Student: What surface does this nanobody cover on its target, a DUF86 domain-containing protein from Inhella?

Target sequence: MKGTPHSVDEVLRHMLEAADEIIAFVQGMDAKAFEADRKTRNAAVRSLEVIGEAARNLQRHHPEFVELHPNLPLRAAAGMRNALIHGYFEVDWPQVWTTVVRDIPALRRQVQALLVSRA

Starting nanobody: DVQLVESGGGLVQPGGSLRLSCAASESISRFLLMAWYRQGPGEQRELVAVIFSSGSTDYADSVKGRFTISRDNAKNMVYLLMSNLRPEDTAVYYCNRGLFGPWGQGTQVTVSS

Modelled complex:
């Protein structure tokens, strides 16, 4: 059997790193610049996928952690990537922009606080 | 930030039903998700239900099969239909456009026998 699941702290660090990447990618941009920058917008979507998979991993492998932290909206975070892509390769870039500027900084703060409190 | 106003709460007997409404001050069609959260006495706020822009939904295990979230983009409304209510569903219910605040006043749901 391949190795054990990553620990809660490892998964939270992956989530934090992905959130930090997104914040850095879009620094100094507005919505129009973001939608026009294919490199940046595709990188942001990939990092959102990492966050979603991290949230799903916590739900699958660490249900006791999930139960202790009902204020972390992991089901919402896990569904983000699938919700952003519609039809044949159609990405809703305005909604990606809204997610990366509003939700991701808030998520980053909460994950950072959890990592600090667990250290 | 968008203003969200919750309504439709009240006192209901176990097994009863309520429909909560969330009116948004701006178009919700541009948001990735809308969600209902709740906070019971002395408890942390928890996600209850989420609806994504795609129309897909997810629910906390404690409410699956009893609660239904829906949205009406033309009216800028999100709804939570609650059926077969239990005393443990007693809480202030909040709607939100994302993963975290800001939070409105909420609407109180009280389920008492």
């Amino acid at each position: 059997m391949k190795g054990t699941p990553h620990s809660v702290d490892e998964v939270l660090r992956h989530m934090l790193e992905a959130a930090d990447e997104i914040i850095a990618f879009v620094q100094g941009m507005d919505a129009k610049a973001f939608e026009a920058d294919r490199k940046t917008r595709n990188a942001a979507v990939r990092s959102l996928e990492v966050i979603g998979e991290a949230a799903r991993n916590l739900q699958r492998h660490h249900p006791e952690f999930v139960e202790l932290h009902p204020n972390l909206p992991l089901r919402a975070a896990a569904g983000m990537r699938n919700a952003l892509i519609h039809g044949y390769f159609e990405v809703d870039w305005p909604q990606v922009w809204t997610t990366v500027v509003r939700d991701i900084p808030a998520l980053r703060r909460q994950v950072q606080a959890l990592l600090v409190s667990r250290a | 930030d968008v203003q969200l106003v919750e309504s439709g709460g009240g006192l209901v007997q176990p097994g009863g039903s309520l429909r909560l409404s969330c009116a948004a001050s701006e178009s919700i069609s541009r948001f990735l998700l809308m969600a209902w959260y709740r906070q019971g006495p002395g408890e942390q706020r928890e996600l209850v239900a989420v609806i994504f822009s795609s129309g897909s939904t997810d629910y906390a295990d404690s409410v699956k099969g009893r609660f239904t979230i829906s949205r009406d983009n033309a009216k800028n409304m999100v709804y939570l239909l609650m059926s077969n209510l239990r005393p443990e569903d007693t809480a202030v219910y909040y709607c939100n456009r994302g993963l975290f605040g800001p939070w409105g006043q909420g609407t109180q749901v009280t389920v008492s026998s």

Tutor: A mostly helical face and an adjoining loop, with nonpolar side chains among charged and polar ones. All structures and outcomes here are computed, reflecting how good the interface is predicted to be, with no experiment behind them. Numbering is sequential along each chain and follows no antibody scheme. Substitutions are always in the binder, and each candidate is compared with the parent sequence, the best design so far.

Student: S53 hydrogen-bonds to the backbone of target A83, and F100 lies against target P73, A106, L107 and Q110. What does S53Q/F100P do?

Tutor: Predicted affinity is far lower, and no reliable binding pose emerges. Proline removes the aromatic ring and may distort CDR3, but glutamine could share the blame.

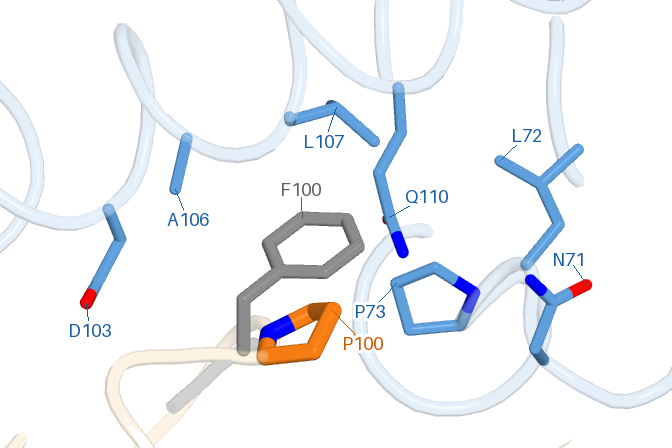
F100P beside target P73, A106, L107 and Q110, with the old side chain gray, the new one orange and target residues blue. These views use one predicted model apiece and draw its polar contacts as dashes; the text counts only contacts that most of the models share.

Student: What about F31Y/F100W? F31 only grazes target Q95, while F100 covers that same patch.

Tutor: The predicted effect is negative. W100 keeps target P73 and Q110 but loses A106 and L107, suggesting that the larger ring fits poorly. Y31 still grazes Q95.

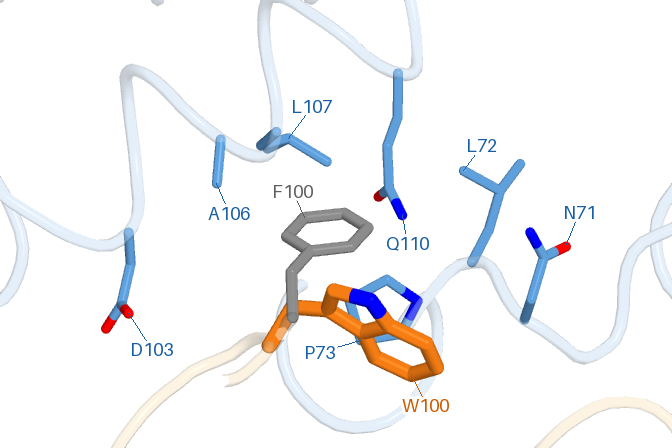
F100W with target P73, A106, L107 and Q110.

Student: L33 brushes target A76. How does L33S fare?

Tutor: Predicted affinity is essentially unchanged, so the parent sequence stays. Serine also brushes A76. Binder L47 gains a backbone hydrogen bond to target P70, perhaps offsetting CDR3 contacts lost with target D103 and L107.

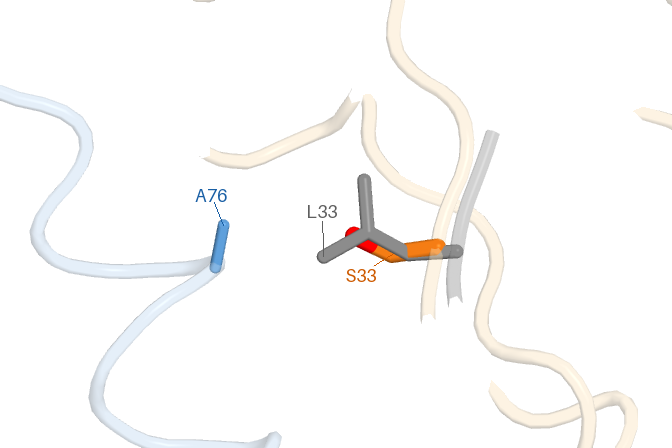
L33S near target A76.

Student: And F52M, replacing a CDR2 ring that rests on target A76, G79 and A83?

Tutor: It is expected to reduce affinity. Methionine retains only G79. Such small target residues probably form a shallow surface that a flat ring covers better than a flexible chain.

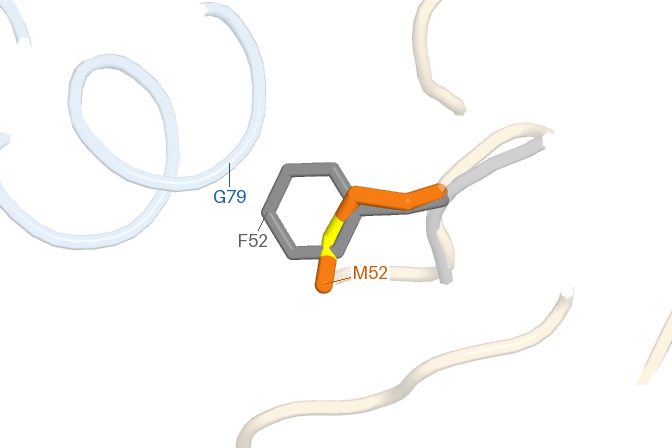
F52M by target G79, with the old binder laid onto the new pose.

Student: In CDR1, S29 has no stable partner, while L32 touches target M80, A83, L84 and T99 and makes a backbone hydrogen bond to Q95. What happens with S29L/L32Y?

Tutor: This candidate is predicted to bind much more weakly and cannot be placed with confidence. Tyrosine may be too bulky there, although its effect is not isolated.

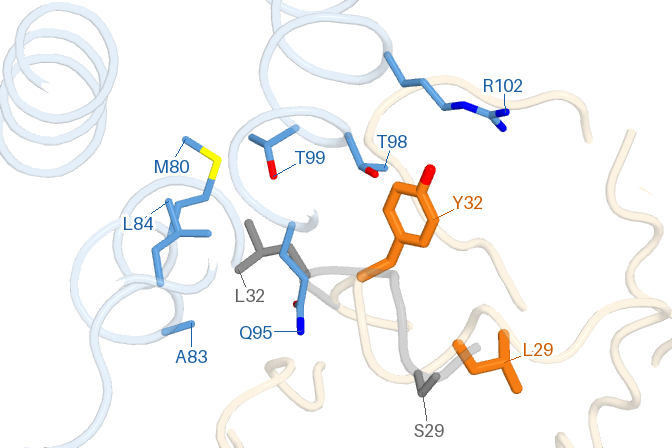
S29L/L32Y laid onto the earlier pose, near target M80, A83, L84 and Q95.

Student: S53 bonds to target A83, S54 lacks a steady contact, and D58 forms a salt bridge with target R75. What about S53G/S54N/D58N?

Tutor: Predicted affinity is lower. Neutral N58 still touches R75 without the salt bridge, G53 loses the A83 bond, and N54 only skims the target. Binder Y59 also loses its backbone bond to R75. These polar losses plausibly add up.

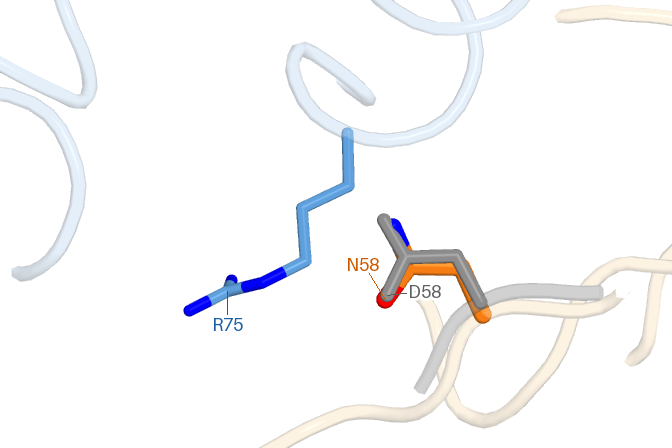
D58N beside target R75.

Student: What does L32V/Y59W do, with L32 on the target patch around M80 and Y59 bonded through its backbone to target R75?

Tutor: It is expected to enhance affinity, and both substitutions enter the parent sequence. V32 touches target M80 and Q95, and W59 keeps the backbone bond. Binder K64 no longer sits near R75, which may ease repulsion, but neither substitution can be credited alone.

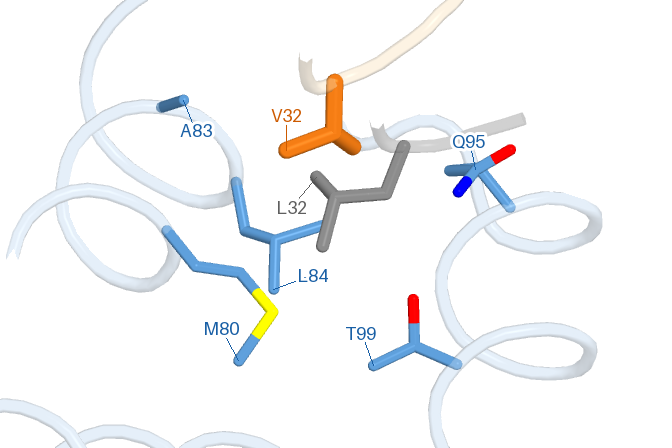
L32V with target M80, A83, L84, Q95 and T99.

Student: G98 grazes target D103. L99 nestles among target P73, A76, A77 and M80, and its backbone bonds to D103. How does G98D/L99I fare?

Tutor: The predicted effect is strongly negative, with no dependable pose. Aspartate might repel D103, and isoleucine's earlier branching might not fit leucine's niche.

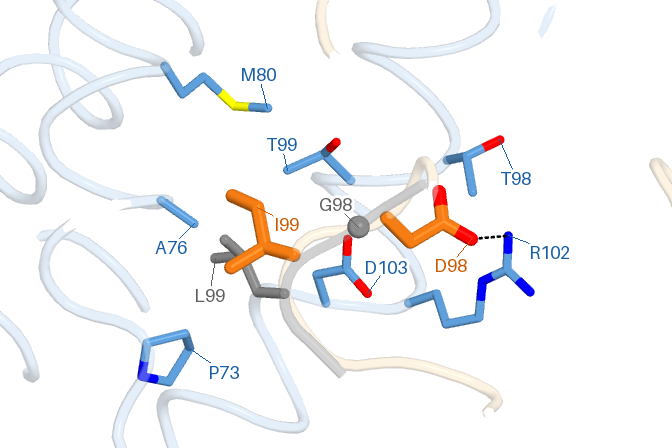
G98D/L99I with target P73, A76, M80 and D103.

Student: And G98Y alone, at that same glycine beside target D103?

Tutor: Predicted affinity is higher, so Y98 is carried forward. Its ring lies against target Q95 and T98. Binder R97 gains a salt bridge to target D92, and binder R30 reaches target E90, so the benefit probably combines direct packing with shifts nearby.

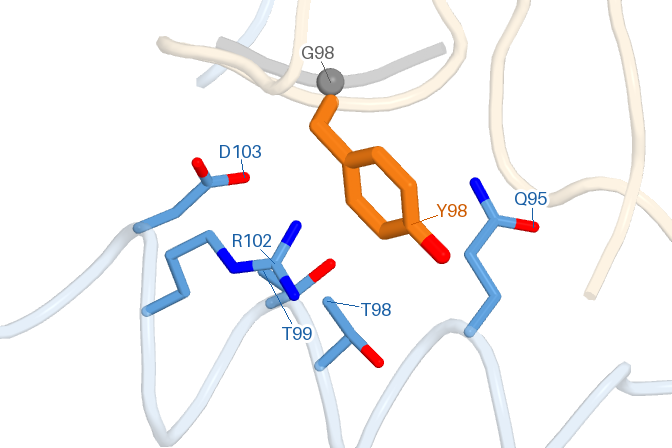
G98Y with target Q95, T98 and D103.

Student: Besides that salt bridge, R97 touches and hydrogen-bonds to target Q95. What does R97S do?

Tutor: It is predicted to bind more weakly. Serine keeps only the backbone bond to Q95, and binder R30 leaves target E90. In this parent sequence, little seems to replace arginine's contacts.

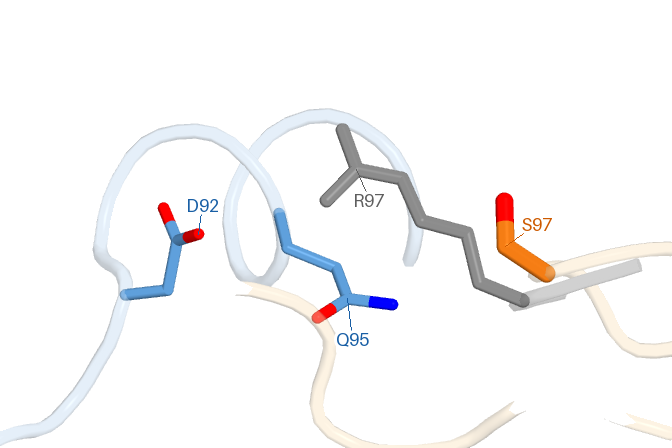
R97S with target D92 and Q95.

Student: What about V32L/R97M/F100L? V32 touches target M80, L84 and Q95, R97 pairs with target D92, and F100 now adds target D103 to its patch.

Tutor: Predicted affinity is much lower. L32 preserves valine's contacts, but M97 loses the salt bridge, L100 loses D103, and binder W59 no longer bonds to target R75. Removing the charge and the ring together is the likely cost.

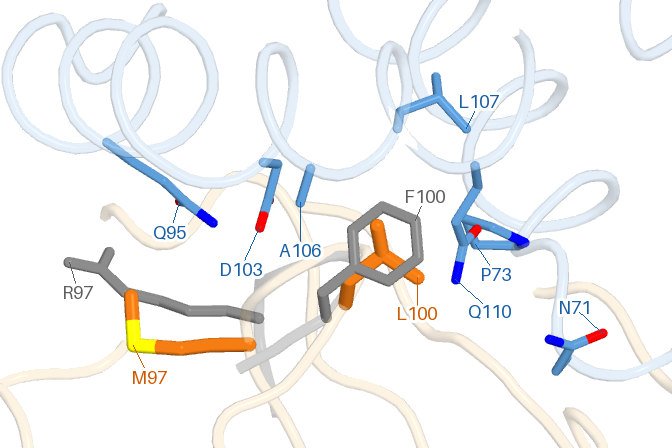
R97M/F100L with target P73, Q95, D103 and L107.

Student: F52 covers target A76, G79 and A83, and Y98 covers target Q95 and T98. What follows from F52A/Y98S?

Tutor: The pair is expected to reduce affinity sharply. A52 holds only A83, and S98 merely grazes target D103. Both small side chains presumably leave surface uncovered, echoing the F52M result.

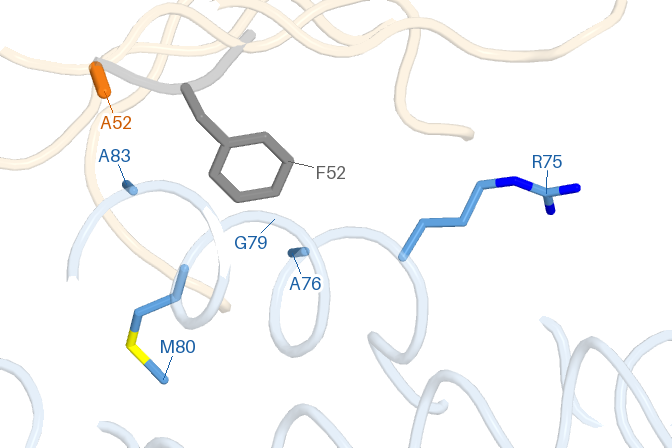
F52A with target A76, G79, M80 and A83.

Student: And W59Y/F100I, where W59 bonds to target R75 and F100 sits between target P73 and the helix bearing L107?

Tutor: Predicted affinity is far lower, with no convincing pose. Tyrosine makes the same backbone bond in the starting design, so suspicion falls more on isoleucine, without proof.

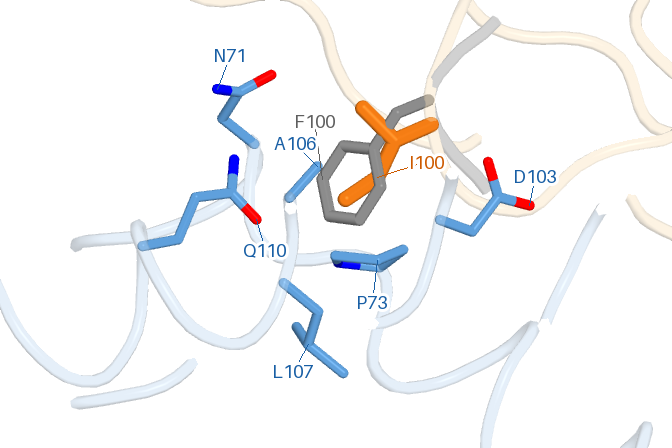
F100I with target P73, D103, A106, L107 and Q110.

Student: R30 touches target E90 and shares a backbone hydrogen bond with target D92, while L33 now meets target M80. How does R30G/L33T fare?

Tutor: It is predicted to bind far more weakly, and its placement is uncertain. Glycine may loosen CDR1, while threonine offers M80 less nonpolar surface.

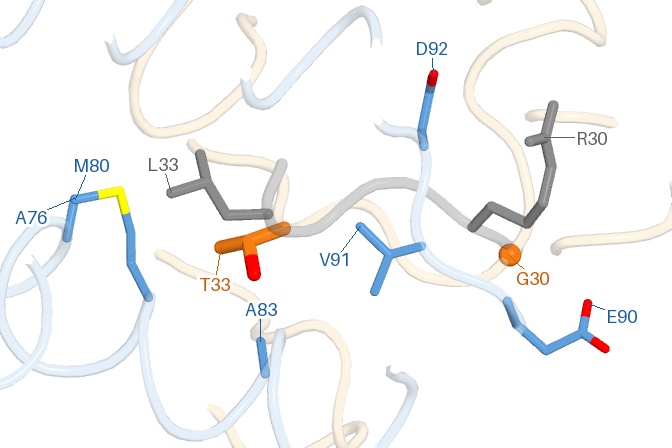
R30G/L33T laid onto the earlier pose, near target M80, E90 and D92.

Student: What of S53M/G101I? Here S53 only brushes target A83, and G101 brushes target R102 and D103.

Tutor: The predicted effect is strongly negative, without a trustworthy pose. Those faint contacts do not explain it, though either position may lack room for a larger side chain.

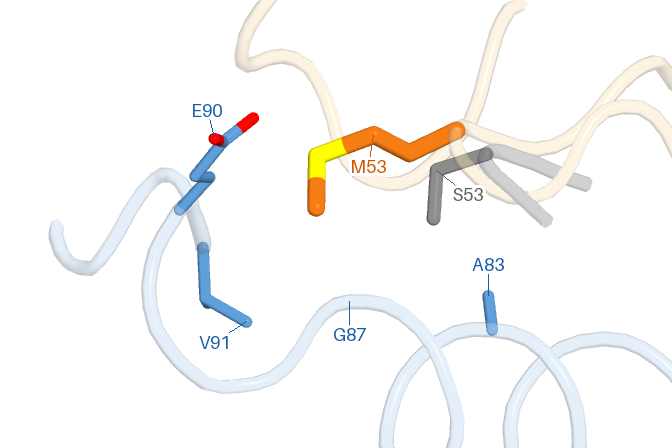
S53M with target A83, G87, E90 and V91.

Student: And R30H/L33V/G101R, changing the residues beside target E90, M80 and R102, respectively?

Tutor: Predicted affinity is much lower, again with no clear pose. The new arginine might repel R102 or strain CDR3, but the CDR1 substitutions could matter as much.

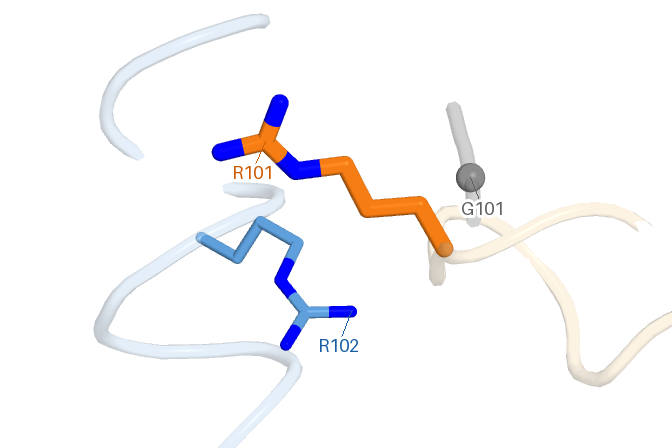
G101R laid onto the earlier pose, beside target R102.

Student: S54 grazes target H86, R97 engages target D92 and Q95, and Y98 rests on target Q95 and T98. What does S54G/R97S/Y98G do?

Tutor: This candidate is predicted to bind more tightly and becomes the parent sequence. S97 hydrogen-bonds to target R102 through both backbone and side chain, while the glycines make little or no contact. Binder S29 and F31 gain backbone bonds to target Q95, and F31 settles on target T98. Since R97S alone is unfavorable, context matters: removing tyrosine may make room for CDR1.

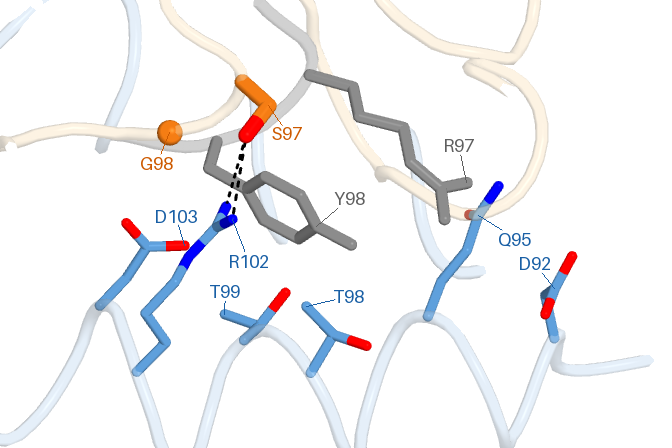
R97S/Y98G with target D92, Q95, T98 and R102.

Student: F31 now lies against target T98 and R102, besides bonding to Q95. What about F31N?

Tutor: It is expected to reduce affinity greatly. Asparagine only skims Q95 and R102, and the backbone bond disappears. The ring probably both buries surface and holds CDR1 in place.

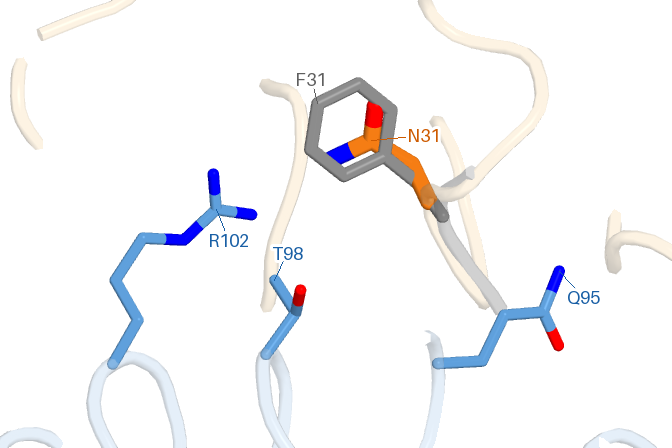
F31N with target Q95, T98 and R102.

Student: S53 hydrogen-bonds to target A83 and Q95, and F100 touches target P73, A106, L107 and Q110. How does S53H/F100M fare?

Tutor: Predicted affinity is far lower. H53 loses those bonds and just brushes target E90. M100 gains a backbone bond to target D103 but loses L107. Poorer fit at either position could be responsible.

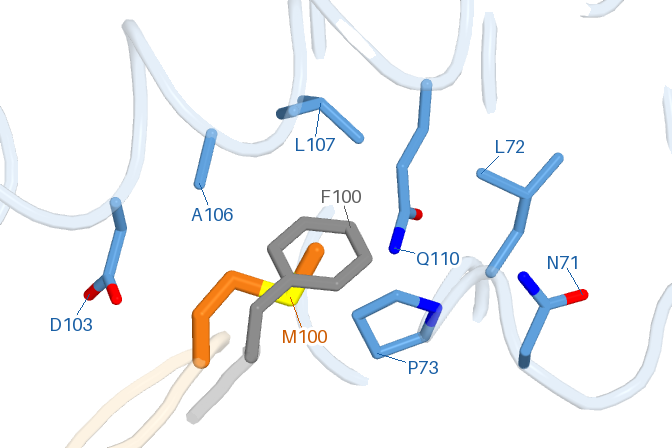
F100M with target P73, D103, A106, L107 and Q110.

Student: Which design comes out best overall?

Tutor: The one carrying L32V/S54G/Y59W/R97S, with position 98 back at glycine. Its modelled interface is confident, and its predicted affinity is far higher than at the start.

Final sequence: DVQLVESGGGLVQPGGSLRLSCAASESISRFVLMAWYRQGPGEQRELVAVIFSGGSTDWADSVKGRFTISRDNAKNMVYLLMSNLRPEDTAVYYCNSGLFGPWGQGTQVTVSS

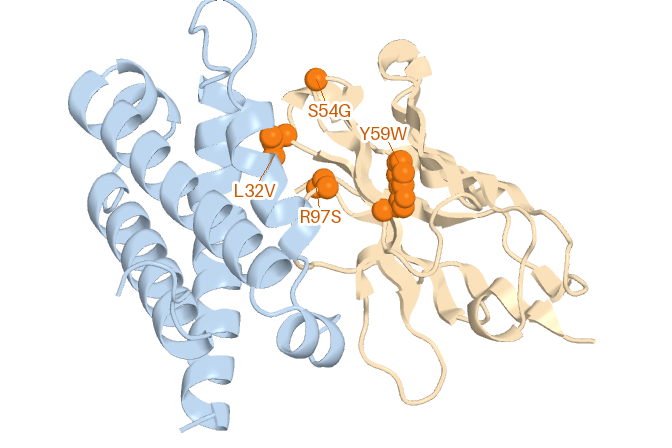
The final complex, with the target pale blue, the binder pale orange and side chains that differ from the start as orange spheres.

Student: So what does this target want from a binder?

Tutor: The predictions favor a nonpolar core: binder F52 over target A76, G79, M80 and A83, binder L99 between target P73 and M80, and binder F100 against target P73, A106 and L107. In CDR1, they favor an aromatic F31 on target T98 and R102, with a compact aliphatic residue at 32.

Around that core, they favor acidic binder D58 and D61 facing target R75, and a small hydrogen-bonding serine at binder position 53. Serine also suits position 97, bonding to target R102, when accompanied by binder G54 and G98.

They disfavor giving up the rings of F31 or F52. Replacing F100, neutralizing D58, putting tyrosine at 32 or enlarging binder positions 53 and 101 also looks risky, though that evidence comes only from combined substitutions.